The starting design was a 63-residue minibinder modelled against a CRAL/TRIO N-terminal domain-containing protein from Bdelloidea. All structures and outcomes described here came from computation, not from an assay.

Target sequence: MITSSPLFDINQLTTEEQEKFTIVHNELQPNYTSYLQYKLNLELDTKFEKEEEENEWNYELHRFLRARKWNVPHTIKCLVEMIKWRMDNHVDLILEHKPTSDRMNLLQKIVPFVDHGYTKTDRPLYIEKSGLFNVDRLLNSFQPGELIQCHIYWLELHCRLARERSRQTGKHIESFALLHDLNGCKVEMRKVE

Starting design: MKKKVNYIIIYSNDSYGYVKAIELVLKRKGIPITPRLKEYLELLKRLPSGFDDDDVEIEEEEE

Folding the sequences together gives this model.
């Protein structure tokens, strides 16, 4: 039984979309059941809520269907791969992982960025001073694996912000706005008299 | 004096969108994609958090 919530409402889909959603949902029930059991065994700061986990799963099914243009076989393949990737890389734990958040703080000093509310279309807004980006400094300070872990942290945070905005508004919010400020020269940043 | 685009706004929901943002920024700054940077970008593309860039929207502003 697929329930409606502020995060996902099957009644907002067309008849064809509902049929495709239901096929994917039913085909992936064993995979979701295994993933849910995995998540039950995690130590998280937040309480586990089965109904909210189902709502987030349905949101993800919808997001992946949209991304694959409602192609059922491709969507199923992508979701199976996503589940495995999340478990293999401990993605469900990353936002609570203090060493990663500490590395994100250092990264922010090299590539200054800020999260700044929401756009008028309710997308989380991320602002980065990309004109100040020094590739060599970044790659000398971080190994590629650390950068990937920081990116996973960043992605999880922004996906969570989009889901939270979806709950707040009742709209399907699945993307973020990335504002890259291309102004900059290190010399301009800083001569203070 | 050449006019330059000062801001890029990219709408994304996955790692492909972020890689596209990085590639566009590097192009606009004239920074070549070195082998080490390419290694990083390829690792990001393999994350199964996202998809093709069909849903990436790019807006640019000029002054």
């Amino acid at each position: 039984m697929i329930t409606s919530s502020p995060l996902f409402d099957i009644n907002q889909l067309t008849t064809e979309e509902q049929e495709k959603f239901t096929i994917v949902h039913n085909e992936l029930q064993p995979n979701y059941t295994s993933y849910l059991q995995y998540k039950l065994n995690l130590e998280l700061d937040t309480k586990f809520e089965k109904e909210e986990e189902e709502n987030e799963w349905n949101y993800e099914l919808h997001r992946f269907l949209r991304a694959r243009k409602w192609n059922v076989p491709h969507t199923i393949k992508c979701l199976v791969e996503m589940i495995k990737w999340r478990m293999d890389n401990h993605v469900d734990l990353i936002l609570e992982h203090k060493p990663t958040s500490d590395r994100m703080n250092l990264l922010q000093k090299i590539v200054p960025f800020v999260d700044h509310g929401y756009t008028k279309t309710d997308r989380p807004l991320y602002i980065e001073k990309s004109g100040l980006f020094n590739v060599d400094r970044l790659l000398n300070s971080f190994q590629p694996g650390e950068l990937i872990q920081c990116h996973i942290y960043w992605l999880e945070l922004h996906c969570r912000l989009a889901r939270e905005r979806s709950r707040q508004t009742g709209k399907h919010i699945e993307s973020f706005a990335l504002l890259h400020d291309l102004n900059g020269c290190k010399v301009e940043m800083r001569k203070v008299e | 004096m050449k006019k330059k685009v000062n801001y890029i706004i990219i709408y994304s929901n996955d790692s492909y969108g972020y890689v596209k943002a990085i590639e566009l920024v590097l192009k606009r700054k004239g920074i070549p994609i070195t082998p080490r940077l390419k290694e990083y970008l390829e690792l990001l593309k393999r994350l199964p958090s996202g998809f093709d860039d069909d849903d990436v929207e790019i807006e640019e502003e000029e002054e």

The binder's strand paired with a target strand, its N6, I8, I10 and S12 making backbone hydrogen bonds to target L182, H180, L178 and F176. Its first helix ran from target H151 and W154 toward S130 and F133, and its second lay along target L139, L147 and I148. The following loop reached target W85, A67 and R68.

## Mutant 1: V25I and T34P

V25, in the binder's first helix, rested on target S130, H180 and L182, while T34, between the helices, had no steady contact. With both changes, the binder's predicted hold on the target tightened, and this became the best design so far.

I25 kept only S130 of those partners, while P34 settled against target V135 and L139. Binder D52 lost its salt bridge to target R68. Proline may have stiffened the loop and covered a hydrophobic patch, but neither change was tested alone.

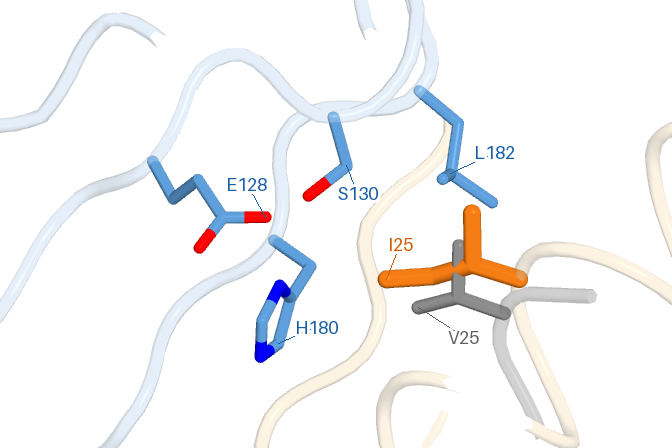
V25I with target E128, S130, H180 and L182, showing the old side chain in gray, the new in orange and target residues in blue. Throughout, dashed lines are the polar contacts of just the one model drawn; the text counts only contacts that most of the models share.

## Mutant 2: D53E

Binder D53, in the loop after the second helix, had no lasting contact with the target. The D53E variant was predicted to bind no differently and was set aside.

E53 also found no partner. Lengthening an acidic side chain away from the interface probably offered little.

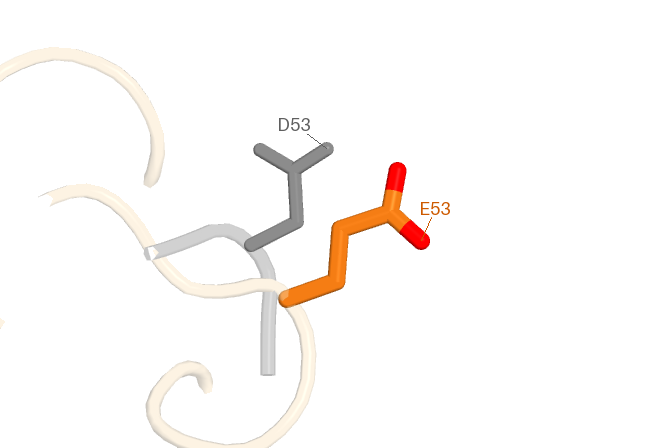
D53E, with no target residue near enough to be drawn.

## Mutant 3: Y18N

Y18, in the binder's first helix, lay against target H151. Judged against the best design so far, Y18N conferred improved predicted binding, and it was carried forward.

N18 still touched H151, and binder N13 gained a hydrogen bond to target E174. A small polar side chain may have fitted beside the histidine more comfortably than an aromatic ring.

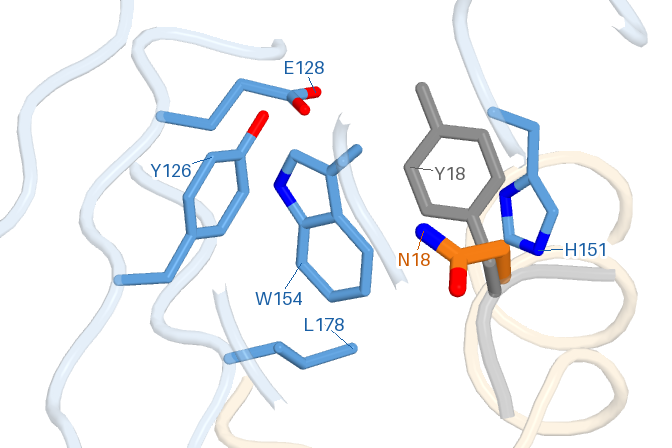
Y18N with target Y126, E128, H151, W154 and L178.

## Mutant 4: I9L and N18Y

On the binder, I9 leaned on target L179 and N18 on target H151. Owing to this pair, the modelled complex weakened sharply, and both changes were dropped.

L9 kept its partner and Y18 touched target H151 and H180, but the bond from binder N13 to target E174 disappeared. Restoring tyrosine probably undid the previous gain. Leucine, which favors strands less than isoleucine does, may have added to the cost.

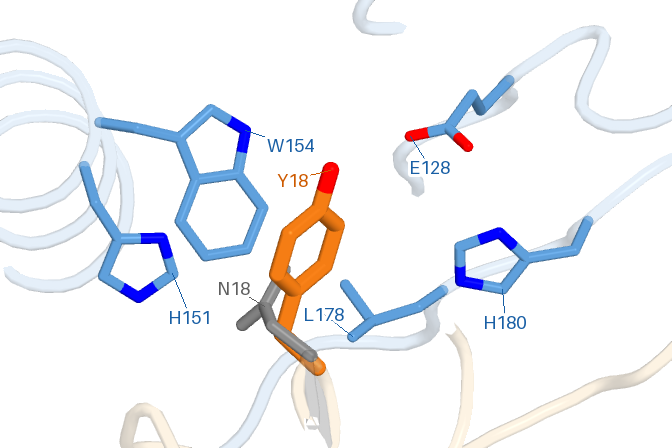
N18Y with target E128, H151, W154, L178 and H180.

## Mutant 5: D14S, L43E and L47I

Binder D14 grazed target L155 and F176, L43 sat on target I148, and L47 on target W85. Relative to the best design so far, predicted binding improved, and all three changes were kept.

Each new residue had the same partners as the old. Binder N18 gained target W154 and binder Y40 gained target H151, while binder L44 left target I148. Removing a charge near hydrophobic residues at position 14 may have helped, but the credit could not be divided.

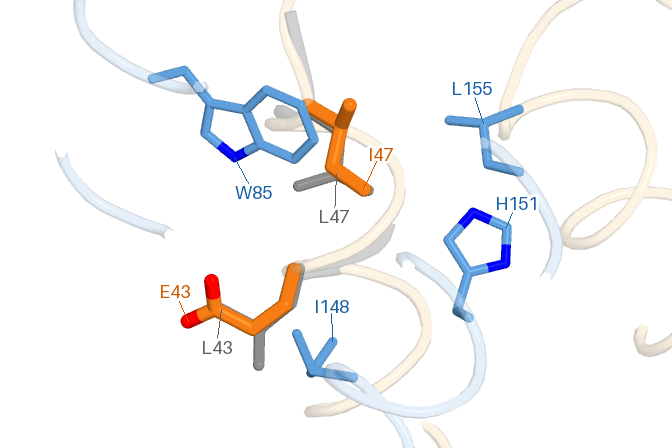
L47I and L43E with target W85, I148, H151 and L155.

## Mutant 6: I9V, S15A and K29L

Binder I9 touched target L179, S15 hydrogen-bonded to target H151, and K29 bonded to the backbone of target G131 and F133. With these changes, the predicted hold was about the same, so none was adopted.

V9 stayed on L179, A15 lost its hydrogen bond, and L29 traded its bonds for packing against target S130, L182 and C185. Binder N18 took up a hydrogen bond to H151, so gains may have offset losses.

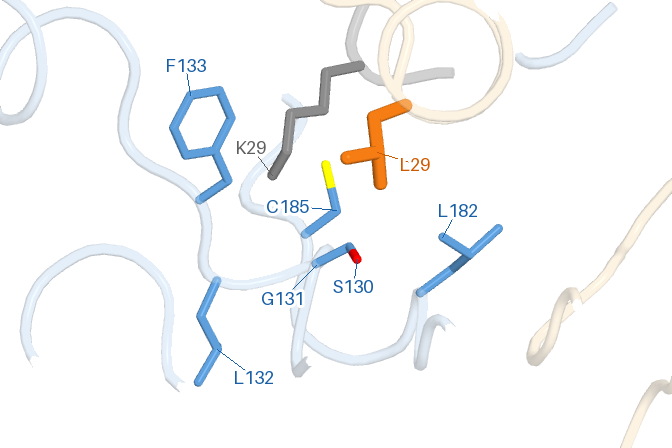
K29L with target S130, G131, L132, F133, L182 and C185.

## Mutant 7: N6R, I10L and N18Y

Binder N6 and I10 were paired by their backbones with target L182 and L178, and N18 touched target H151 and W154. For this variant, the interface was predicted to bind worse, and it was discarded.

Both backbone pairings survived, and R6 added a salt bridge to target D181. Y18 lacked the W154 contact. Given the earlier results, tyrosine was the likeliest cause, though this mutant did not isolate it.

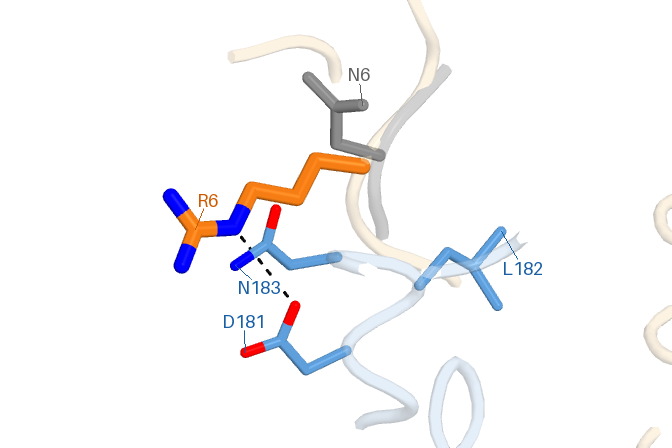
N6R with target D181, L182 and N183.

## Mutant 8: N18Y

Binder N18, lying against target H151 and W154, was now changed alone. Compared with the best design so far, N18Y gave diminished predicted binding, so asparagine stayed.

Y18 kept only H151. Binder N13 lost its bond to target E174, and binder Y40 left H151. Tyrosine alone was enough to do harm, perhaps because its bulk unsettled the neighboring contacts.

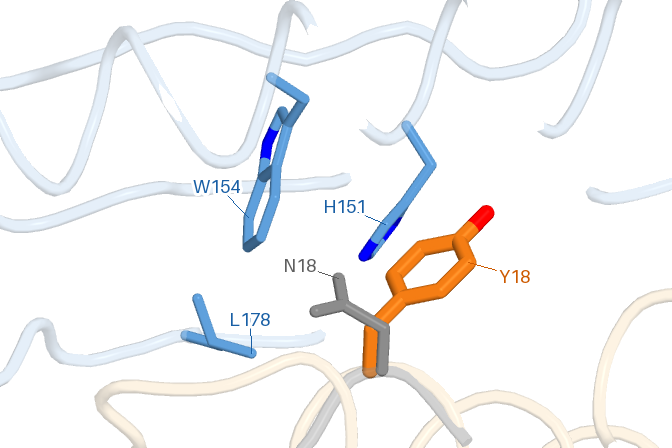
N18Y with target H151, W154 and L178.

## Mutant 9: I10L and R36K

Binder I10 paired with and rested on target L178, while R36, in the second helix, touched target L139 and bonded to its backbone. After both changes, the modelled complex was about as strong as before, and neither was kept.

L10 and K36 preserved those contacts, and K36 also reached target P144. Binder Y11 replaced S12 in pairing with target F176. Binder N13 lost its bond to target E174, suggesting that this bond alone did not explain the effect of position 18.

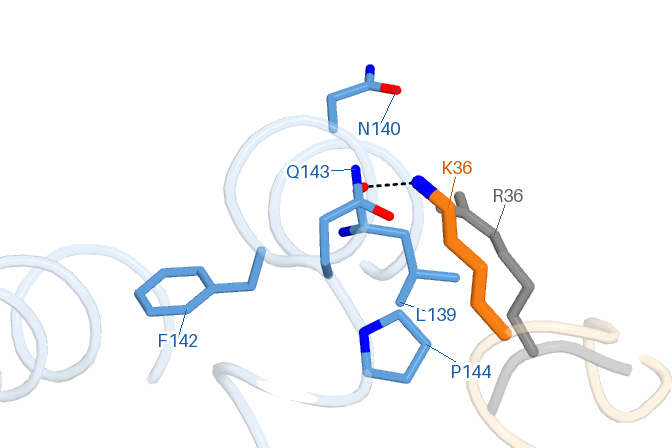
R36K with target L139, N140, F142, Q143 and P144.

## Mutant 10: R36K

Binder R36, with its hydrogen bond to the backbone of target L139, was replaced on its own. Predicted binding persisted essentially unchanged, and arginine was retained.

This time K36 made no hydrogen bond but lay against target L139 and P144. Packing by a long side chain seemed sufficient here.

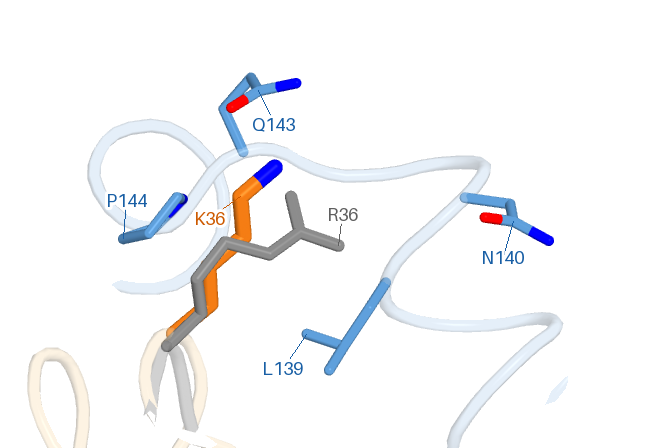
R36K with target L139, N140, Q143 and P144.

## Mutant 11: K4R, N6R and G50P

Binder K4 had no steady partner, N6 paired with target L182, and G50 brushed target F64, A67, R68 and C78. With the three changes, the computed hold hardly differed, and they were not carried forward.

R4 stayed free, and R6 again formed a salt bridge with target D181. P50 met target R63 and F64 and bonded through its backbone to R68, while binder F51 left R63. Contacts added at these edges apparently brought no net benefit.

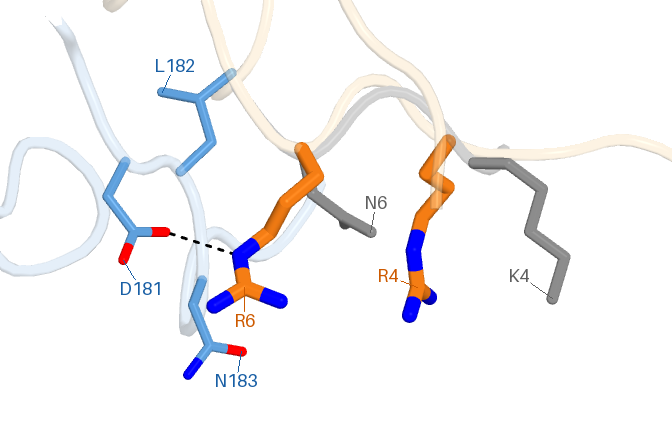
N6R and K4R with target D181, L182 and N183.

## Mutant 12: S12R and Y40A

Binder S12 ended the strand with a backbone bond to target F176, and Y40 covered target L147, I148 and H151. This variant was predicted to bind far worse and was rejected.

R12 lost the backbone bond and only skimmed target S175 and F176. A40 touched target P144 and L147 but not I148 or H151. A frayed strand end, the missing aromatic ring or both could have been responsible.

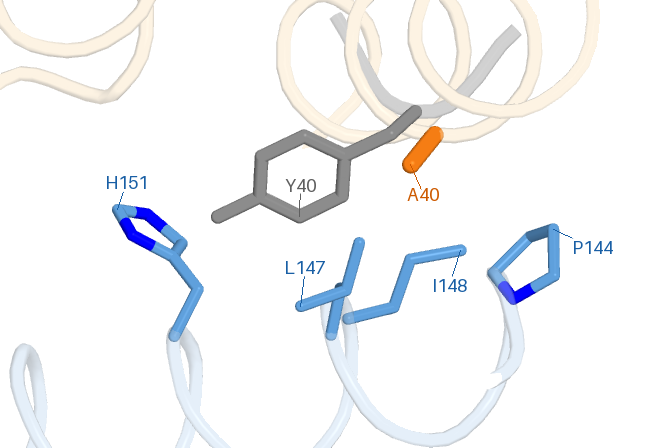
Y40A with target P144, L147, I148 and H151.

## Mutant 13: I10L

Binder I10 met target L178 through both backbone and side chain. Against the best design so far, I10L conferred no clear change in predicted binding, and isoleucine remained.

L10 kept both contacts, and the pairing with target F176 again moved from binder S12 to Y11. Either hydrophobic side chain appeared to suit this site.

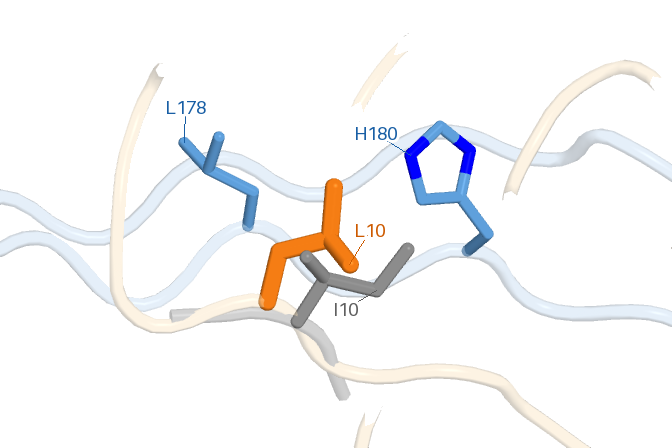
I10L with target L178 and H180.

## Mutant 14: N18I, R36H and L44Q

Binder N18 touched target H151 and W154, R36 bonded to the backbone of target L139, and L44 rested on H151. Owing to these changes, the complex was predicted to weaken greatly, and they were dropped.

I18 kept its partners, H36 lay on target L139 and P144 without the bond, and Q44 hydrogen-bonded to H151. Binder L26 and P34 both left target V135. That lost hydrophobic packing may have mattered, as may a nonpolar residue at 18, but no change could be singled out.

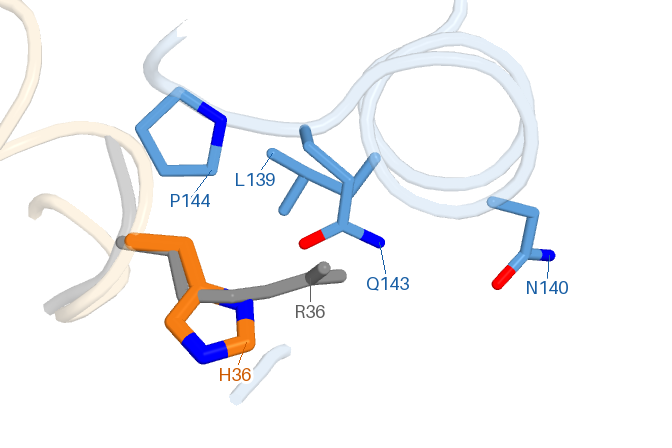
R36H with target L139, N140, Q143 and P144.

## Mutant 15: I8T and I9T

Binder I8 paired with target H180 and touched L182, while I9 lay on target L179. Predicted binding stayed about level, and the best design so far was unchanged.

T8 kept the backbone bond but left L182, and T9 only grazed target A177, L178 and L179. Threonine also favors strands, so preserving the backbone pairing may have mattered more than hydrophobic packing.

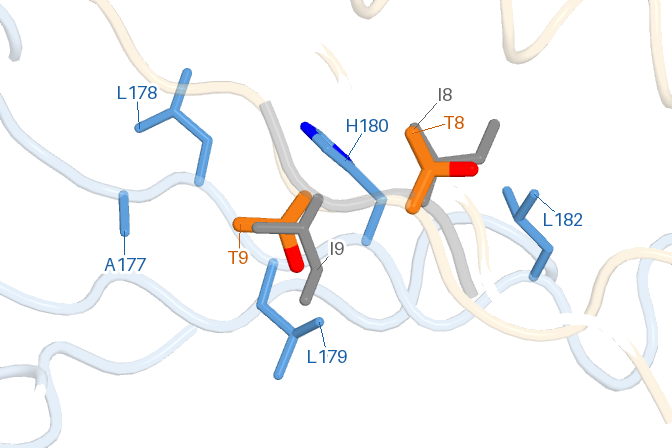
I8T and I9T with target A177, L178, L179, H180 and L182.

## The final design and the target's preferences

The best design overall was mutant 5, carrying D14S, Y18N, V25I, T34P, L43E and L47I. It was predicted to bind far better than the start, with a confidently modelled interface.

Final design: MKKKVNYIIIYSNSSYGNVKAIELILKRKGIPIPPRLKEYLEELKRIPSGFDDDDVEIEEEEE

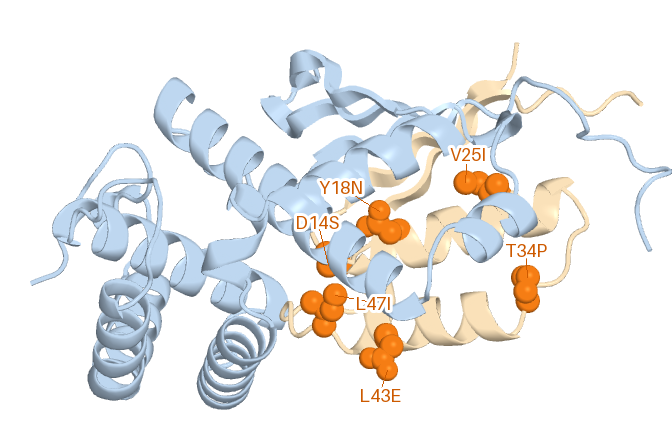
The whole final complex, with the target in pale blue, the binder in pale orange and side chains differing from the start as orange spheres.

The predictions favored a binder whose residues 6 to 12 paired with the target strand from F176 to L182. Side chains there had some latitude, with threonine tolerated at 8 and 9 and leucine at 10. The clearest preference was at binder position 18, beside target H151 and W154, where small, polar asparagine did better than tyrosine.

The favored design also covered target V135 and L139 with P34, helped at V135 by L26. It placed aromatic Y40 over target L147, I148 and H151, and nonpolar I47 and P48 on target W85. At binder position 36, either arginine or lysine served.

The predictions argued against tyrosine at 18 and, less specifically, against the combinations I9L with N18Y, S12R with Y40A, and N18I with R36H and L44Q. Mutants that added salt bridges at the edge of the interface showed no predicted gain.